Reading a Minibinder's Interface on a Sterol Methyltransferase, One Variant at a Time

Target, 24-sterol C-methyltransferase protein (possibly one domain of it): MSVGDAFDEWAEAGKDRGMEQRHWHTAKHALGRMPVEDGDVVLDLGCGSGYAARALRAAGGAGRAYGLDRSPQMAANAREYTDDAAVGFLVGDFQHLPFETDSVDHAFSMEAIYYAPDPVEALRELCRVLRSGGTFYCAVDYVADNPHTAEWDDYVDVEMTRWSRAAYREAFREAGFHVAEQEAIPDEEVEIPPAEAFPTEDFETREAMVEHYREHGTLLTVGVVP
Starting binder, an 89-residue minibinder: MSEIEKKLESILENLDEKEHVASGILYLYNRASEETRKKLRKLLKKAVREGVDVEEVLEEMEEIAKENPDAEEKEEIEEMVEVLRKLLK

Enzymes of this family transfer a methyl group onto the side chain of a sterol. The site used here combines three surfaces of the target: a helical patch rich in arginine (Arg165, Arg169, Arg173), an exposed strand edge running through His178, Val179 and Ala180, and a loop around Pro35 and Glu37, with Val224 and Pro226 close by.

The starting binder, a bundle of helices, meets this site with the loop after its first helix and with helices 2 and 3. Binder Asn14 and Leu15 sit in that loop. On helix 2, binder Glu19 pairs with target Arg173, Ser23 lies on Ala180, and Leu26 and Tyr29 rest on Pro35. On helix 3, binder Arg41 faces acidic target residues, while Leu44 and Val48 cover Val224.

Nothing here was measured in a laboratory: the structures and the effects on binding are all model predictions. Each variant is compared with the running best, meaning the best design up to that point.

Variant 1. The substitution was Asn14 to Asp, in the binder's first loop. Predicted affinity rose, and the change was carried forward. Asn14 had lain against target Arg169, with its backbone hydrogen-bonded to Arg173. Asp14 kept both contacts and added salt bridges to Arg169 and Arg173. A likely reason is charge: an acid suits a patch of arginines better than a neutral amide does.

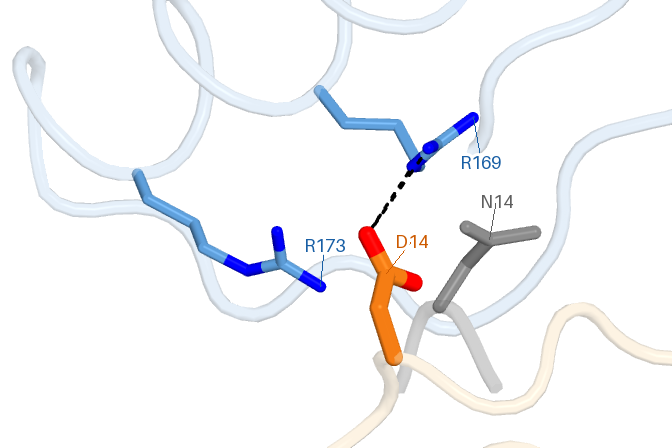
Asn14 to Asp beside target Arg169 and Arg173, with the old side chain in gray, the new one in orange and the target's residues in blue. The close-ups each come from a single predicted structure, whose polar contacts are dashed; the description keeps to bonds found in a majority of the models.

Variant 2. Three neighboring substitutions came together: Leu15 to Ile, Lys18 to Arg and Glu19 to Asp. Predicted affinity fell sharply, so the running best stayed as it was. Ile15 still packed against target Val179 and also reached Glu181, but Arg18 kept only a faint touch on His178, where Lys18 had packed. Asp19 held on to His178 and Val179 yet lost the salt bridge to Arg173. That loss may matter most, although this trio alone cannot show which substitution did the harm.

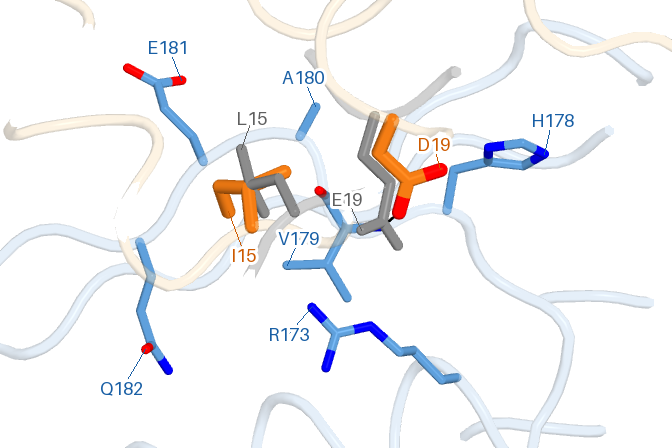
Leu15 to Ile and Glu19 to Asp, near target Arg173, His178, Val179 and Glu181.

Variant 3. Leu26 to Gln was a single substitution on helix 2. It brought a large fall in predicted affinity and was dropped. Leu26 had rested on target Pro35, a contact between two nonpolar side chains. With Gln26 the model could not place the binder confidently, so there are no new contacts to read. The probable cause is polarity, since an amide is a poor replacement for a greasy side chain against proline.

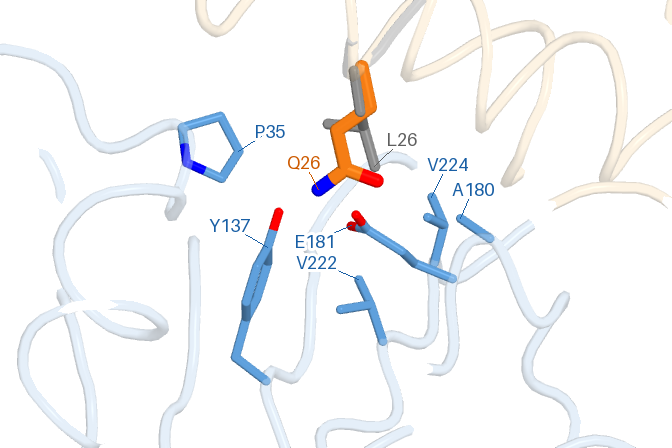
Leu26 to Gln, laid onto the earlier design's pose, near target Pro35, Val222 and Val224.

Variant 4. Leu15 to Glu, Leu26 to Arg and Tyr29 to Arg were made together. Predicted affinity dropped a long way, and none of the three was kept. Before the change, Leu15 covered target Val179, Leu26 and Tyr29 both lay on Pro35, and Tyr29 also hydrogen-bonded to Glu37. The modelled complex lost its confident placement. Putting charges where nonpolar and aromatic side chains had met the target probably hurt, but the blame cannot be divided among the three.

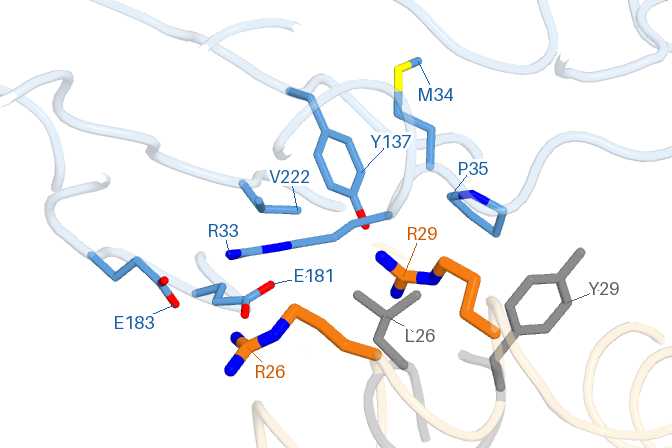
Leu26 to Arg and Tyr29 to Arg, laid onto the earlier design's pose, near target Pro35 and Val222.

Variant 5. Two helix 2 substitutions were paired, Ser23 to Glu and Tyr29 to Glu. The result was again a large fall in predicted affinity, and the running best was unchanged. Ser23 had packed on target Ala180 and its side chain had hydrogen-bonded to that residue's backbone; Tyr29 had held Pro35 and Glu37. No trustworthy pose emerged for the pair. One plausible factor is size, as Glu is much larger than the Ser that sat against Ala180, though either substitution could be responsible.

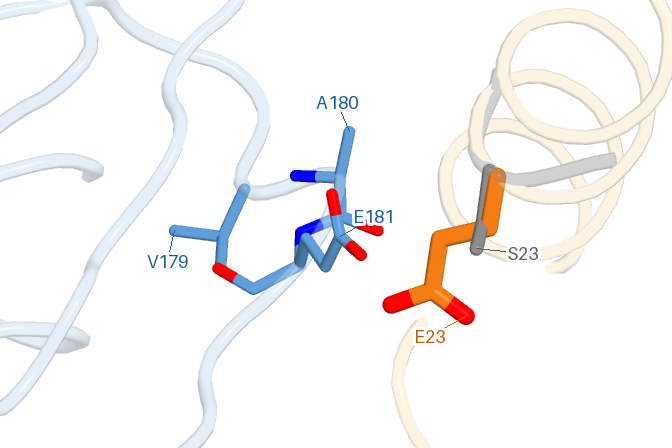
Ser23 to Glu, laid onto the earlier design's pose, near target Val179, Ala180 and Glu181.

Variant 6. Glu19 to Asp returned, this time alone. Predicted affinity fell sharply, and Glu19 stayed in the running best. Asp19 still packed on target His178 and Val179 and gained a hydrogen bond to His178, but it lost both the salt bridge to Arg173 and the hydrogen bond to the backbone of Val179. Binder Lys7 and Leu12 lost contacts as well. Both acids carry the same charge, so the shorter reach of Asp is the likely problem. This one substitution is enough to produce a drop as severe in kind as that of the earlier trio.

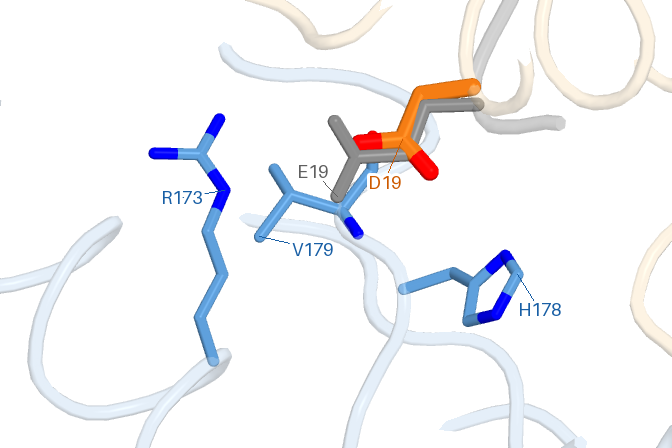
Glu19 to Asp near target Arg173, His178 and Val179.

Variant 7. Leu12 to Ser, on helix 1, was joined by Arg49 to Asn, in a loop. Predicted affinity was essentially unchanged, and the running best kept its original residues. Leu12 had packed on target Arg169 and Gln182, while Arg49 had only grazed Ser132. Neither replacement held a steady contact. The model therefore seems to give these contacts little weight, perhaps because they lie at the margin of the interface.

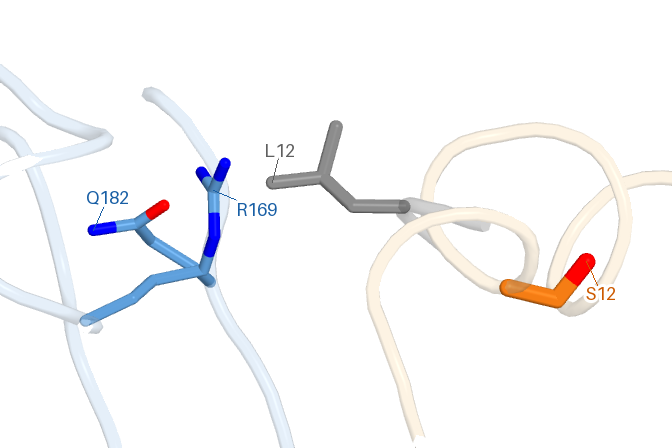
Leu12 to Ser near target Arg169 and Gln182.

Variant 8. Three substitutions arrived together: Asp16 to Glu in the first loop, Ser23 to Ala on helix 2 and Glu34 to Pro on helix 3. Predicted affinity rose, and all three were carried forward. Asp16 had made no steady contact, whereas Glu16 packed on target Arg173 and formed a salt bridge with it, despite sitting near the like-charged Glu170. Ala23 gave up Ser23's hydrogen bond but still packed on Ala180. Position 34 touched nothing before or after. The longer acid at 16 offers a reasonable explanation, but the three were never separated.

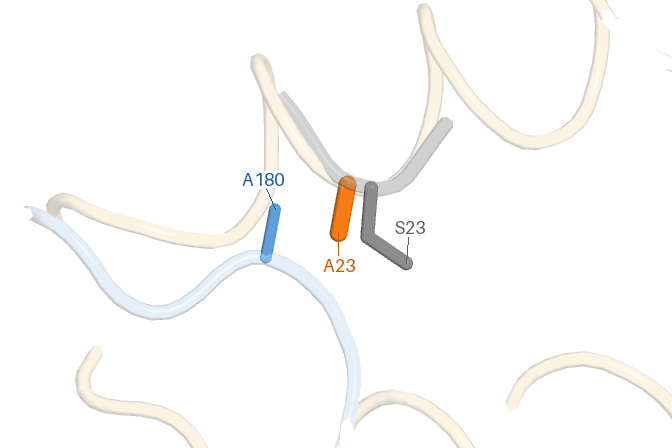
Ser23 to Ala beside target Ala180.

Variant 9. Ala23 to Phe was made alone. Predicted affinity fell a long way, and Ala23 remained. The small Ala23 had packed neatly on target Ala180; with Phe23 the model found no placement it could trust. Size is the natural suspect, because a large ring must fit where a single methyl group had been.

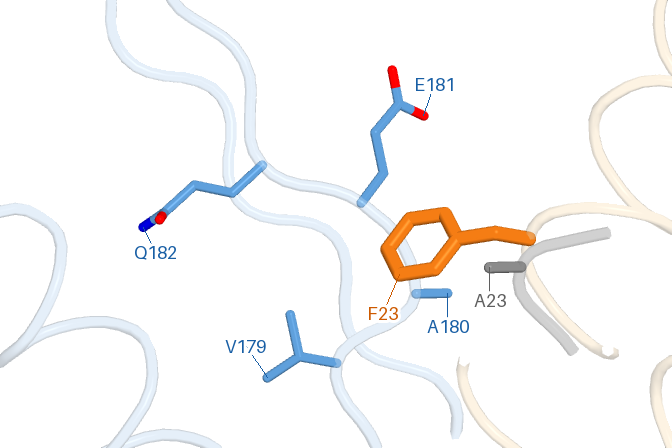
Ala23 to Phe, laid onto the earlier design's pose, near target Val179, Ala180 and Gln182.

Variant 10. Glu16 to Tyr was combined with Arg37 to Asn on helix 3. The outcome was a large fall in predicted affinity, and neither was kept. Tyr16 still lay against target Arg173, but the salt bridge was gone. Binder Arg37 had made only light contact with target Val3 and Glu37, and Asn37 kept just a trace of the latter. Losing the negative charge opposite Arg173 is the likelier cause, though the pair leaves this open.

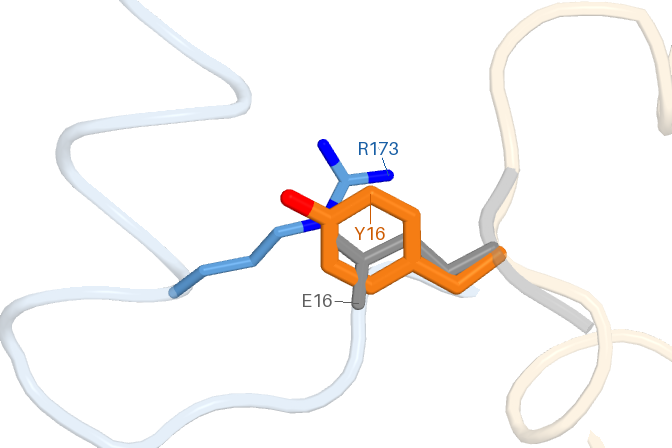
Glu16 to Tyr beside target Arg173.

Variant 11. Two substitutions to isoleucine were paired, Leu12 to Ile on helix 1 and Met80 to Ile on helix 5. Predicted affinity rose, and both were carried forward. Neither position had a steady contact with the target in the running best, and neither gained one. The contacts do not explain this improvement, nor do they show which substitution mattered.

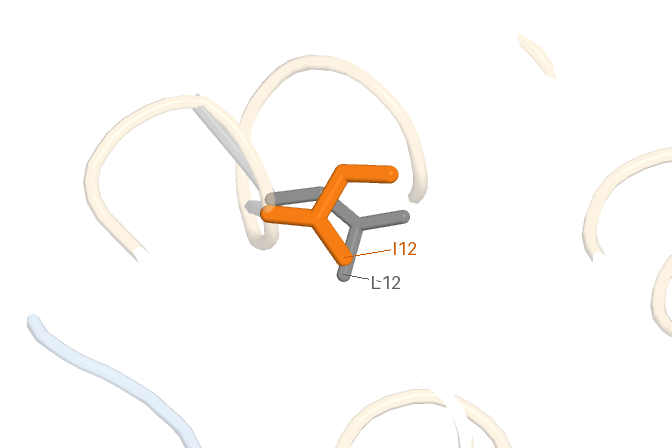
Leu12 to Ile, with no target residue close enough to be drawn.

Variant 12. Asp14 to Gln, Lys18 to His and Tyr29 to His were made together. Predicted affinity fell, though less drastically than in the worst cases, and the running best stood. Gln14 hydrogen-bonded to target Arg165 and Arg169 but lost the salt bridge to Arg169 and the backbone hydrogen bond to Arg173. His18 still packed on His178, and His29 still met Pro35 and Glu37. The missing negative charge at 14 may account for the drop, but the other two substitutions cannot be cleared.

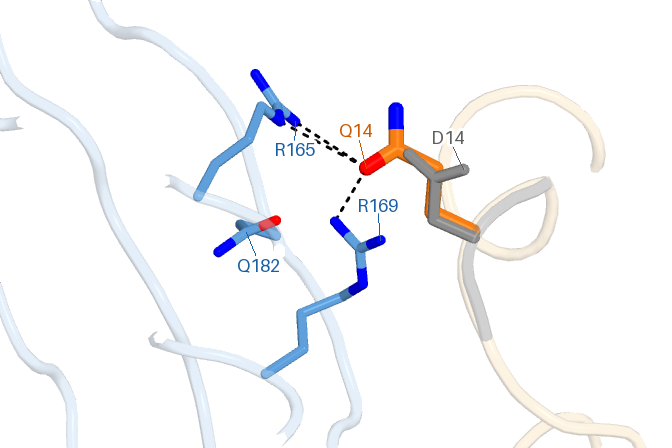
Asp14 to Gln near target Arg165, Arg169 and Gln182.

Variant 13. Lys45 to Gln was a single substitution on helix 3. Predicted affinity held level, and Lys45 was retained. Both side chains packed on target Ser132 and Gly133. The positive charge of Lys45 apparently adds little here, with the packing doing whatever work there is.

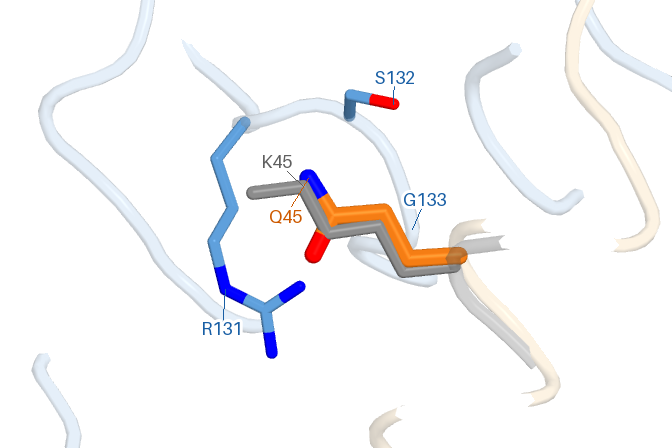
Lys45 to Gln near target Arg131, Ser132 and Gly133.

Variant 14. Glu16 to Asp, Tyr29 to Trp and Asn30 to Leu formed another trio. Predicted affinity fell sharply, and all three were discarded. Glu16 had bridged to target Arg173, Tyr29 had held Pro35 and Glu37, and Asn30 had packed on Arg33. The model offered no reliable pose for the replacements. Trp29 keeps an aromatic ring but is bulkier than Tyr29, which may disturb the fit; the other two changes are equally open to suspicion.

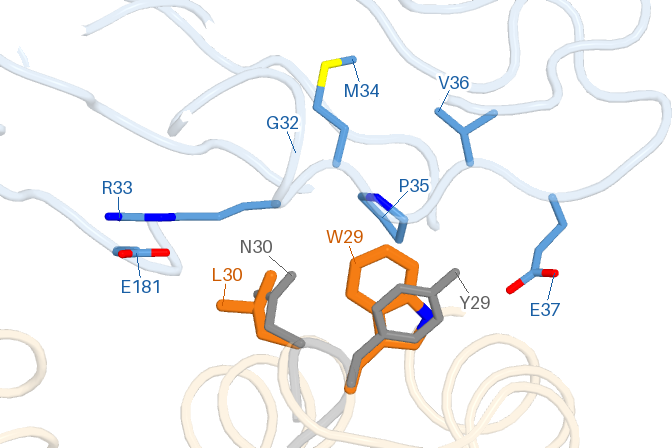
Tyr29 to Trp and Asn30 to Leu, laid onto the earlier design's pose, near target Arg33, Pro35 and Glu37.

Variant 15. Glu19 to Tyr was made alone on helix 2. It caused a large fall in predicted affinity, and Glu19 stayed. Glu19 had combined a salt bridge to target Arg173, packing on His178 and Val179, and a side-chain hydrogen bond to the backbone of Val179. No confident arrangement was found with Tyr19. Tyrosine carries no negative charge to offer Arg173, which probably explains much of the loss.

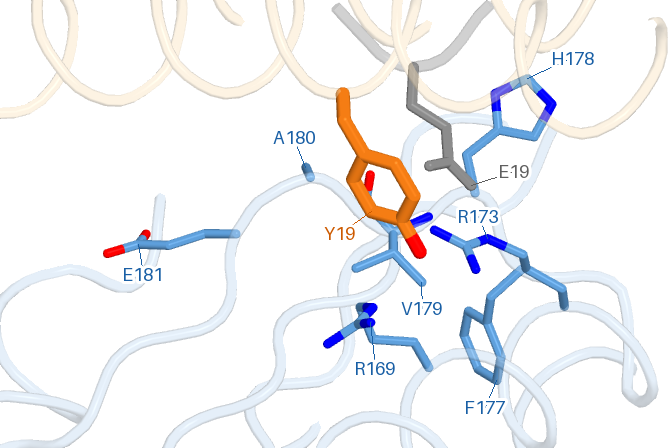
Glu19 to Tyr, laid onto the earlier design's pose, near target Arg173, His178 and Val179.

Variant 16. Glu16 to Gln was paired with Leu44 to Phe on helix 3. Predicted affinity fell far below the running best, and neither was adopted. Glu16 had bridged to target Arg173, and Leu44 had packed on Val224. The pair left the model without a dependable pose. Gln16 is close in size to Glu16 but neutral, so lost charge is a fair guess; the bulkier Phe44 could equally be at fault.

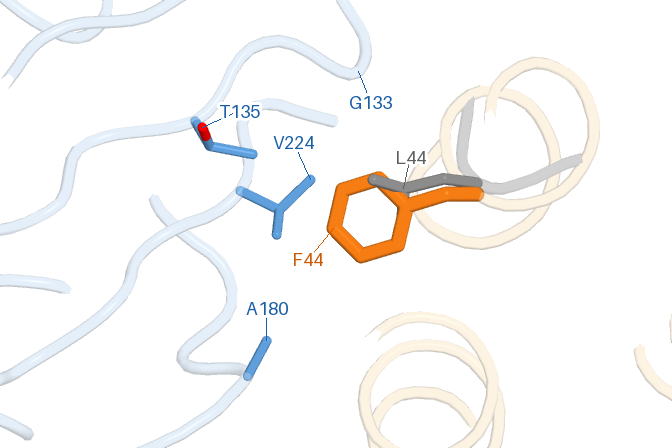
Leu44 to Phe, laid onto the earlier design's pose, near target Gly133, Thr135 and Val224.

The best design is therefore the one reached at variant 11. It differs from the start by Leu12 to Ile, Asn14 to Asp, Asp16 to Glu, Ser23 to Ala, Glu34 to Pro and Met80 to Ile, and its predicted affinity is far higher than the starting design's.

Final design: MSEIEKKLESIIEDLEEKEHVAAGILYLYNRASPETRKKLRKLLKKAVREGVDVEEVLEEMEEIAKENPDAEEKEEIEEIVEVLRKLLK

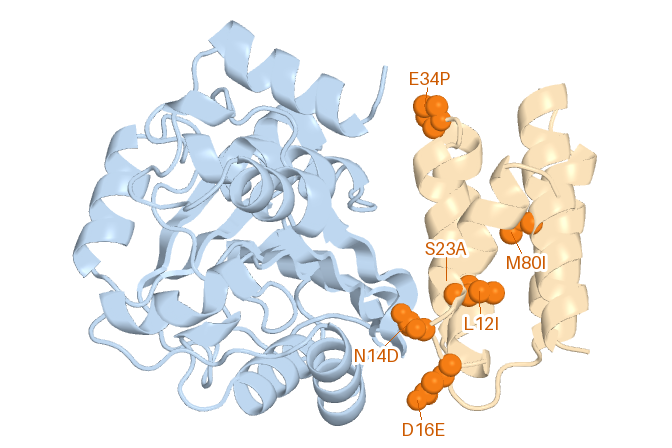
The whole final complex, with the target in pale blue, the binder in pale orange and the side chains that differ from the start as orange spheres.

What this target wants from a binder, according to the predictions, is first of all negative charge facing its arginine patch. Position 19 gives the clearest lesson: Glu is favored, and both the shorter Asp and the uncharged Tyr failed on their own. Asp at 14 helped as a single substitution. Glu at 16 looks useful beside target Arg173, but every change there came with others, so that advice is less certain.

Along the strand edge, position 23 needs a small side chain against target Ala180. Ala sits in the best design, while Phe alone was heavily penalized. At the Pro35 loop, position 26 calls for a nonpolar side chain such as Leu, since Gln alone was costly. Tyr29 is worth keeping for its contacts with Pro35 and Glu37; Arg, Glu, His and Trp all appeared in variants that fell, though never alone. Leu44 on Val224 deserves similar, equally tentative, protection.

Position 45 is more forgiving, accepting Lys or Gln. The gain that came with Ile12 and Ile80 remains unexplained by contacts. The predictions favor avoiding three things above all: shortening or neutralizing the acid at 19, adding bulk at 23, and placing a polar side chain at 26.